The target is a DUF448 domain-containing protein from a Candidatus Rokubacteria bacterium, possibly just one domain of it. The binder is a nanobody, whose three variable loops are CDR1, CDR2 and CDR3.

Target sequence: MKREPRRTCLGCRRARPKQTLVRLVRGRDGVVVTDSRGVVGGRGAWVCPDDPCLARALSRARLTHAFRRPCEASAELAVVVRAVARRGVGAPPCEVSL

Starting nanobody: QVQLVESGGGLVQAGGSLRLSCVVSGSTSSNNYLGWYRQAPGKQRELVAAIVLGTIKEYVDSVKGRFTISKDNAKKTVYLQMNSLKPEDTADYFCNLFNVYDSSNRVWGQGTQVTVSS

Predicted complex (target, then binder):
Amino acid sequence: MKREPRRTCLGCRRARPKQTLVRLVRGRDGVVVTDSRGVVGGRGAWVCPDDPCLARALSRARLTHAFRRPCEASAELAVVVRAVARRGVGAPPCEVSL
Amino acid sequence: QVQLVESGGGLVQAGGSLRLSCVVSGSTSSNNYLGWYRQAPGKQRELVAAIVLGTIKEYVDSVKGRFTISKDNAKKTVYLQMNSLKPEDTADYFCNLFNVYDSSNRVWGQGTQVTVSS
Repeated sequence: MKREPRRTCLGCRRARPKQTLVRLVRGRDGVVVTDSRGVVGGRGAWVCPDDPCLARALSRARLTHAFRRPCEASAELAVVVRAVARRGVGAPPCEVSL
Repeated sequence: QVQLVESGGGLVQAGGSLRLSCVVSGSTSSNNYLGWYRQAPGKQRELVAAIVLGTIKEYVDSVKGRFTISKDNAKKTVYLQMNSLKPEDTADYFCNLFNVYDSSNRVWGQGTQVTVSS
């Protein structure tokens, strides 16, 4: 039996298998982005890609608390997190046709 | 270097339709987010619709069923079909492209004005 690493979702505050979550990181400009490939160093936060969890997790207050620094969440962050999860955590980005 | 040019805006009666176009110049295989945003006077810019990771379409609730985002690779163009327009849809409309894994160099167009009269 394989034991999966677990992380706490910033939204629901429950421990979940890491592969079911999307990793968020704080950029140098304070804007929170996804890092589903795990290539960005530094403090991360984790979130279920479910609408209730995203609504709770992606507030400025919740992110600022998690990263211990002022944060901004772009309007599309929830949309991007859901899309990344649909493609699979750690999967390479799809080819963009434009 | 990628540039975006929006067009198709104008004045339209409530209940009418418009199709916005965003022509992408320059080539980049790394842009995997294509979004339409709008900004009414005195308000913050808000997301309207997006194509994410090449195929996943998302809409804000207020436009679901009325607006459709699409793309035409041959014309390097992203479209926003806007049906059943309401006065509340009046705004400047902007398209935006970036890579969801590296958003530091977002590309914005100049915008195209949509005015919906009652």

The site centers on a helical stretch of the target, E76 to R87, flanked by a strand (V31 to V33) and the tail (C94 to L98). Numbering is sequential along each chain, not by an antibody scheme. Every structure and outcome here is a model's prediction, not a laboratory measurement. Each variant is built on, and compared with, the best design so far, called the incumbent. Substitutions are always in the binder.

## Variant 1: T28V + V100I

In CDR1, T28 has no steady contact; in CDR3, V100 rests on target V80 and makes a backbone hydrogen bond to target T34. Predicted affinity increases, and this variant becomes the incumbent. V28 grazes target L98, while I100 keeps V80 but loses the hydrogen bond. Extra nonpolar surface may help at either position.

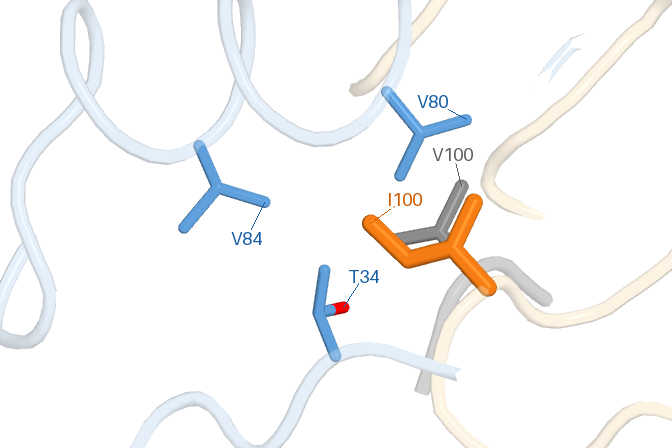
V100I near target T34, V80 and V84, with the old side chain gray, the new one orange and target residues blue. Dashes in these pictures mark polar contacts in a single prediction; the text goes by what most predictions agree on, which may be fewer bonds.

## Variant 2: L53V + E58L

In CDR2, L53 lies against target V84 and R87, its backbone hydrogen-bonded to R87. E58 touches target V79 and forms salt bridges with R82 and R86. The variant scores below the incumbent. The binder shifts, V53 only brushes target C94, and L58 keeps just V79. Lost reach and lost charge pairing are both plausible causes.

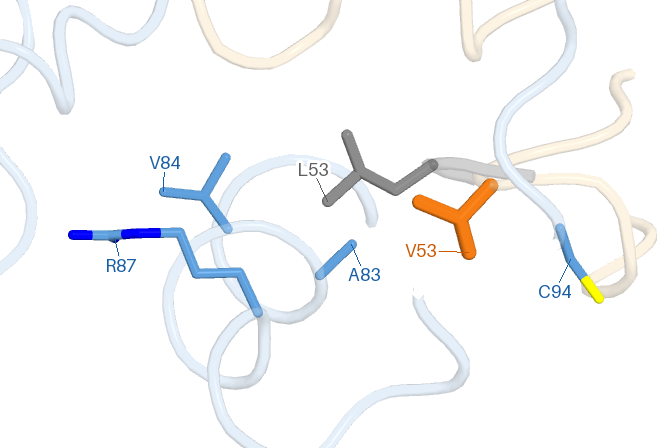
L53V near target A83, V84, R87 and C94.

## Variant 3: I100P + R106N

I100 sits on target V80, and R106, also in CDR3, pairs with target E76. Predicted binding is sharply reduced. The model cannot place the binder confidently, so there are no contacts to read. Proline may distort the loop, and asparagine cannot form a salt bridge.

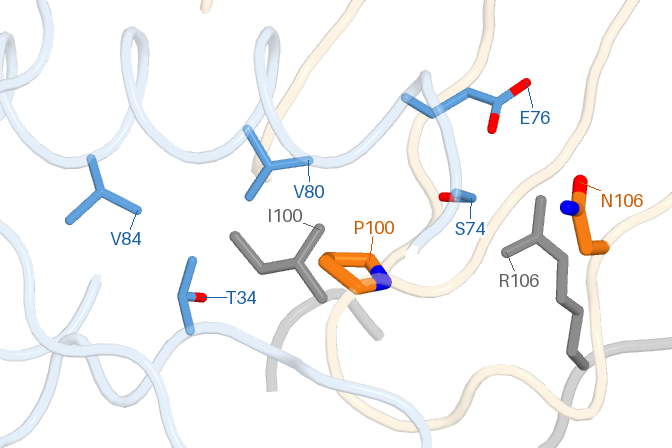
I100P + R106N with target T34, S74, E76, V80 and V84.

## Variant 4: N32Y + I56L

N32 in CDR1 has no lasting contact, while I56 in CDR2 touches target A83. Predicted binding is essentially unchanged. Y32 finds no partner either, and L56 moves to target R86 as the binder shifts. Contacts gained and lost elsewhere may cancel.

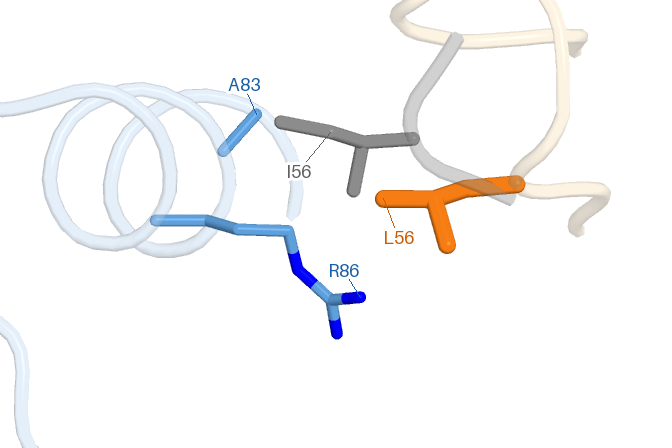
I56L near target A83 and R86.

## Variant 5: T55L + Y101R

T55 in CDR2 skims target R87, and Y101 in CDR3 lies against target T34 and S36. The modelled interaction gets weaker. L55 reaches target C94, but R101 lands near target R37. Repulsion between the two positive charges is a likely cost.

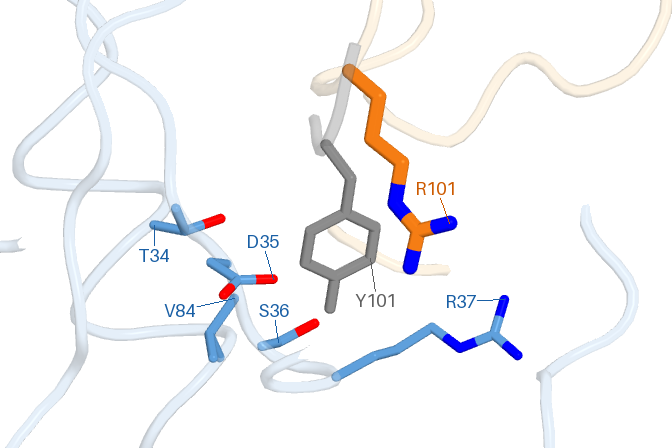
Y101R near target T34, S36 and R37.

## Variant 6: S29H + N31D

In CDR1, S29 has no steady partner and N31 makes a backbone hydrogen bond to target S97. The variant scores level with the incumbent. H29 stays unengaged, and D31 forms a salt bridge with target R37. Exposed charge pairs often gain little, because water already solvates both partners well.

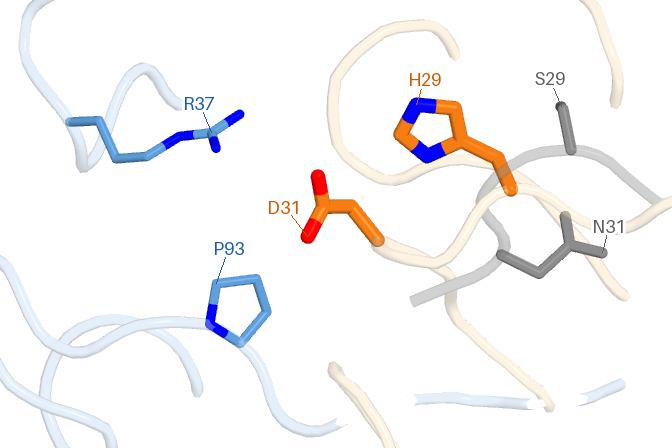
N31D + S29H with target R37 and P93, the old binder overlaid on the new pose.

## Variant 7: L34F + I56Q

L34 in CDR1 touches target L98, and I56 meets target A83. Predicted affinity holds steady. F34 adds target V96 and Q56 adds target R86, so more contacts need not mean a better design.

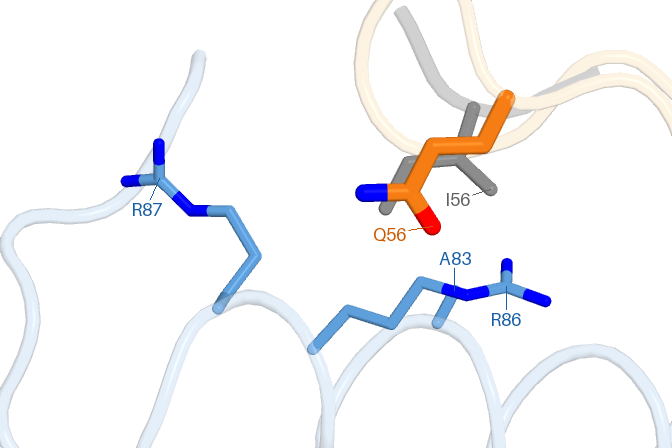
I56Q near target A83, R86 and R87.

## Variant 8: L53Q + G54E

L53 covers target V84 and R87, while neighboring G54 grazes target C94. Predicted affinity is lower. The binder shifts, Q53 retains R87 without the backbone hydrogen bond, and E54 finds no partner. Glutamine may suit this spot less well than leucine, or the loop may need glycine's flexibility.

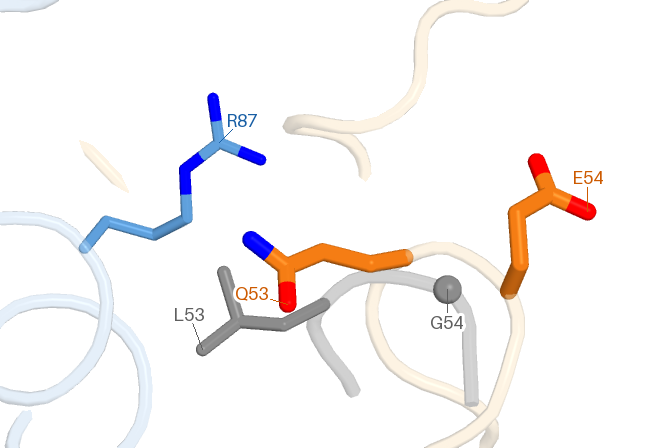
L53Q + G54E with target R87, the old binder overlaid on the new pose.

## Variant 9: Y33F + S103F

Y33 in CDR1 lies on target E76 and V80. S103 in CDR3 hydrogen-bonds to target D29 and touches V31. Predicted binding is improved, and both substitutions carry forward. F33 adds target V79, while F103 spreads over target V31, V33, S74 and V80. Rings without a hydroxyl plausibly suit this valine-rich surface, though their separate contributions are unresolved.

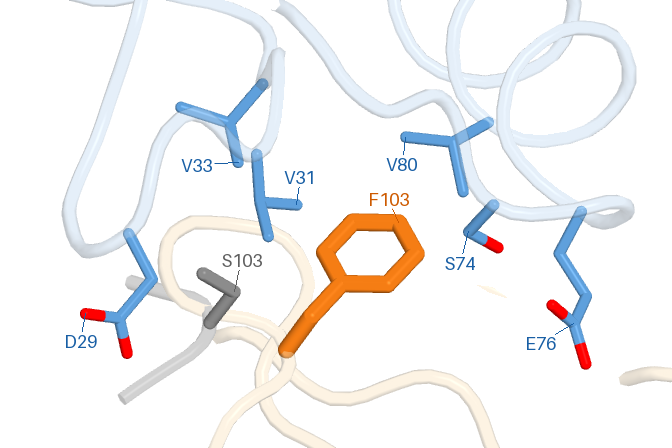
S103F near target D29, V31, V33, S74 and V80.

## Variant 10: V28T + F103S

These reversions remove V28, which touches target L98, and F103, which bridges the target's strand and helix. Predicted affinity stays about the same. T28 loses its contact, and S103 only skims target D29, V31 and V33. By inference, I100 and F33 matter more to the earlier gains.

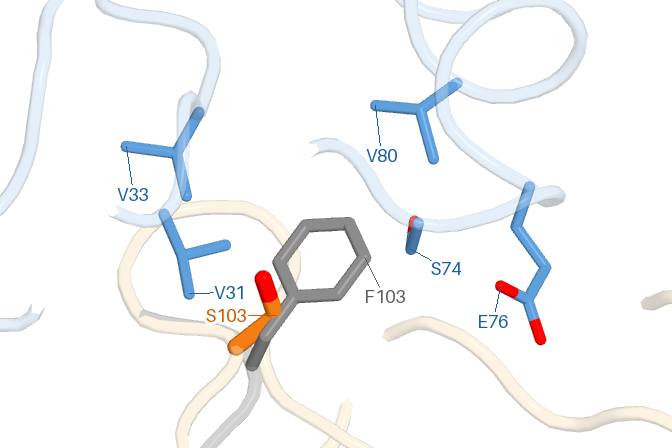
F103S near target V31, V33, S74 and V80.

## Variant 11: E58D + F103S

E58 pairs with target R82 and R86; F103 covers the target's strand and V80. Predicted binding is effectively unchanged. The shorter D58 keeps target V79 and the R82 bridge, while S103 makes only glancing contact. One salt bridge may be enough here.

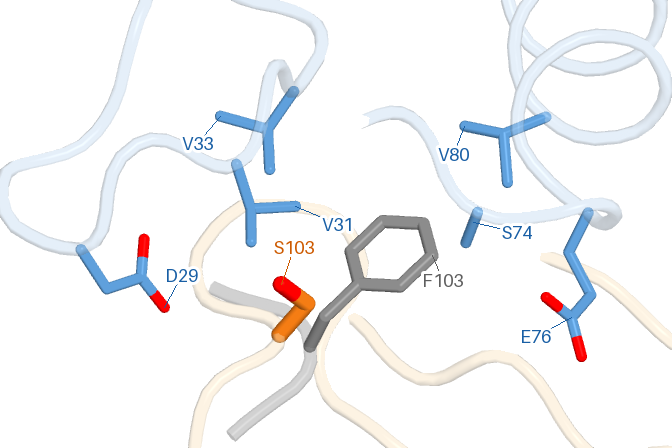
F103S near target D29, V31, V33 and V80.

## Variant 12: F33L + L53S

F33 spans target E76, V79 and V80, and L53 holds target R87 through side chain and backbone. The variant scores far below the incumbent. L33 hardly reaches V80, and S53 touches R87 without the hydrogen bond. Shrinking both side chains probably loosens the grip at two points along the helix.

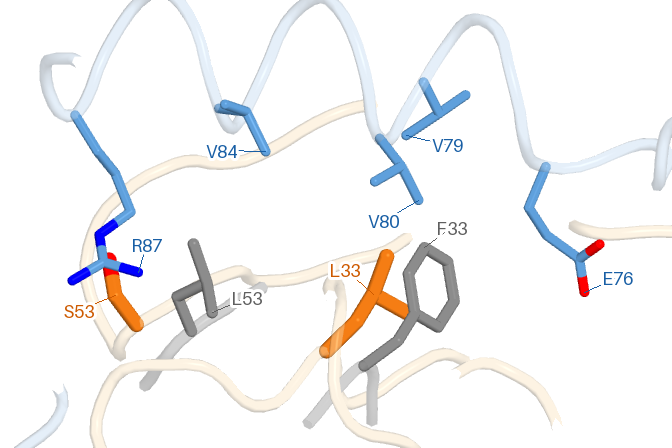
F33L + L53S with target E76, V79, V80 and R87.

## Variant 13: Y101I + D102S

In CDR3, Y101 hydrogen-bonds to target S36, and D102 brushes target V33. The modelled interaction gets stronger, making this the new incumbent. I101 and S102 only graze the target's strand, which explains little. Binder F103 now also reaches target E76, so the loop may settle better.

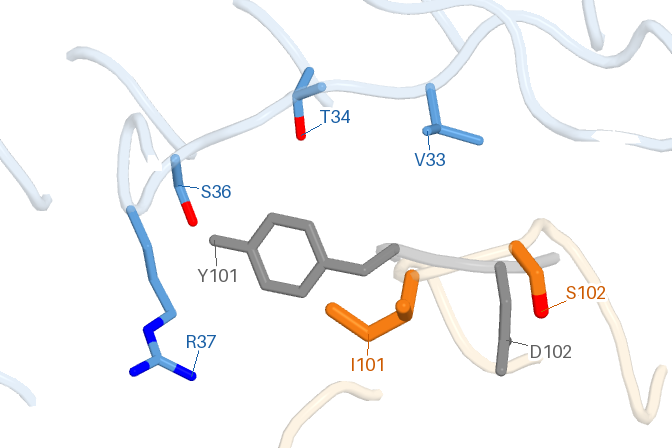
Y101I + D102S with target V33, T34, S36 and R37.

## Variant 14: F33Q + R106F

F33 rests on target E76, V79 and V80, while R106 forms a salt bridge with E76. Predicted affinity decreases steeply. Q33 barely meets those residues, and F106 touches E76 without balancing its charge. Either loss could be responsible, though both variants that remove R106 fare much worse.

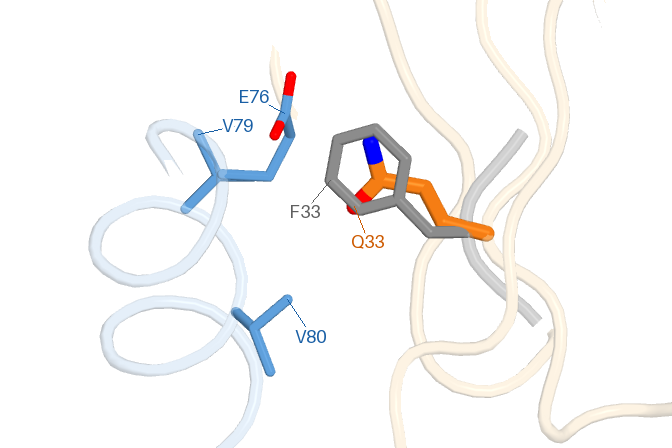
F33Q near target E76, V79 and V80.

## Variant 15: F33L + F98M

F33 covers target E76, V79 and V80, and F98 in CDR3 also touches E76. The variant scores on a par with the incumbent. L33 and M98 both contact E76, and binder L47 picks up target V79. Leucine can evidently serve at position 33, suggesting that variant 12 suffers from L53S or from its particular pairing.

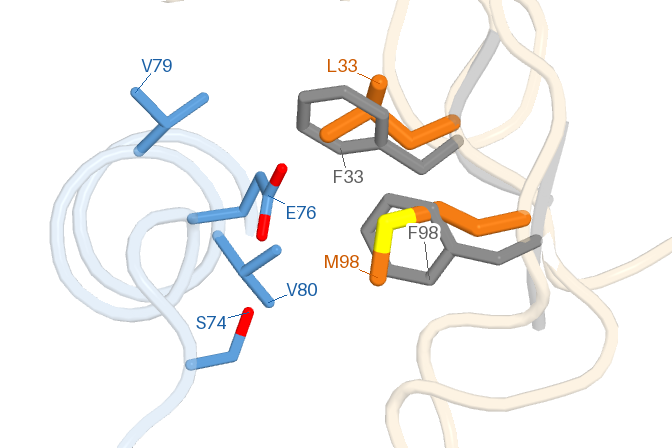
F33L + F98M with target S74, E76, V79 and V80.

## Variant 16: E58D + F103Q

E58 bridges target R82 and R86, and F103 now touches target V31, V33, S74, E76, L77 and V80. Predicted affinity is about the same. D58 keeps the R82 bridge, and Q103 retains only the strand valines. Again the ring appears dispensable despite its broad footprint.

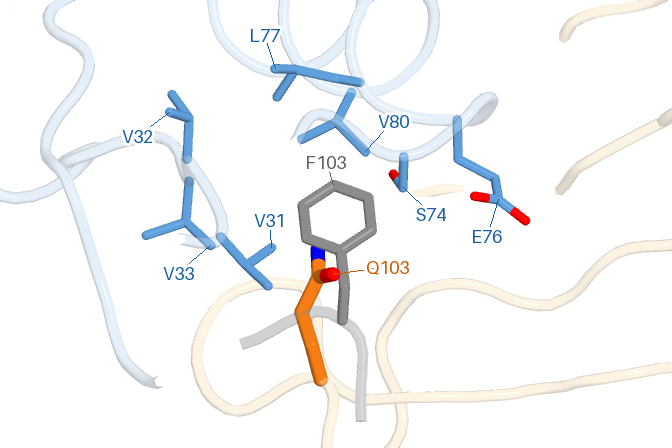
F103Q near target V31, V33, S74, E76, L77 and V80.

## Variant 17: T55E + S102Y

T55 lightly touches target C94, as S102 does target V31 and V33. The modelled interaction is no stronger or weaker. E55 settles against C94 and Y102 against target R28, probably too near the rim to matter.

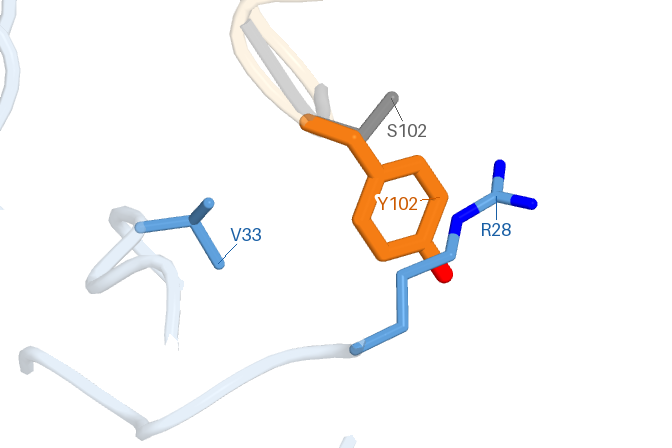
S102Y near target R28 and V33.

## Variant 18: T55D + I56V

T55 grazes target C94, while I56 lies along target A83, R86 and R87. Predicted binding is practically unchanged. V56 keeps those partners, and D55 touches C94 and pairs with R87. This salt bridge, too, may merely replace interactions with water.

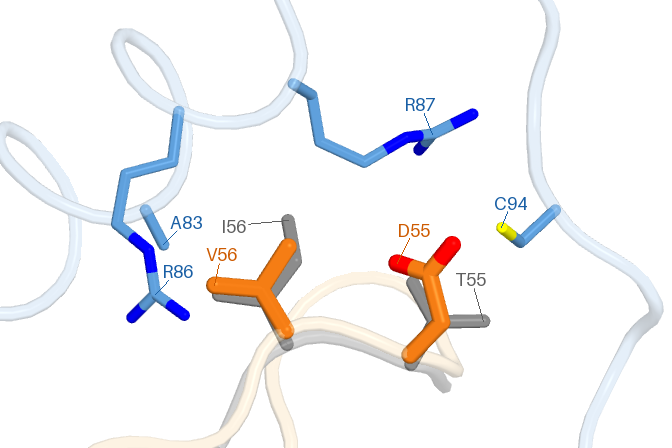
T55D + I56V with target A83, R86, R87 and C94.

## What the predictions favor

The best design is variant 13, carrying T28V + Y33F + V100I + Y101I + D102S + S103F. It scores far above the start, with a moderately confident predicted interface.

Final nanobody: QVQLVESGGGLVQAGGSLRLSCVVSGSVSSNNFLGWYRQAPGKQRELVAAIVLGTIKEYVDSVKGRFTISKDNAKKTVYLQMNSLKPEDTADYFCNLFNIISFSNRVWGQGTQVTVSS

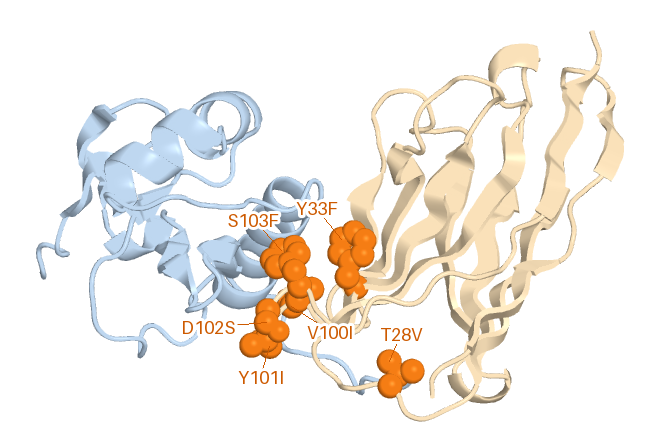
The final complex, target pale blue and binder pale orange, with side chains changed from the start as orange spheres.

The predictions favor nonpolar cover for the target's helix, with complementary charges at either end. Because substitutions come in pairs, individual roles remain inferences. Binder F33 and I100 cover target V80, with leucine tolerated at 33 alongside M98. R106 supplies a positive partner for target E76, and glutamate or aspartate at 58 a negative one for target R82. Leucine at 53, against target R87, is worth keeping, since every variant replacing it scores lower.

Binder positions 56 and 103 accept both polar and nonpolar side chains, and extra salt bridges from 31 or 55 bring no evident predicted gain. The changes to avoid are losing the charges at 58 and 106, smaller or polar residues at 53, glutamine at 33, proline at 100, and a positive charge at 101 beside target R37.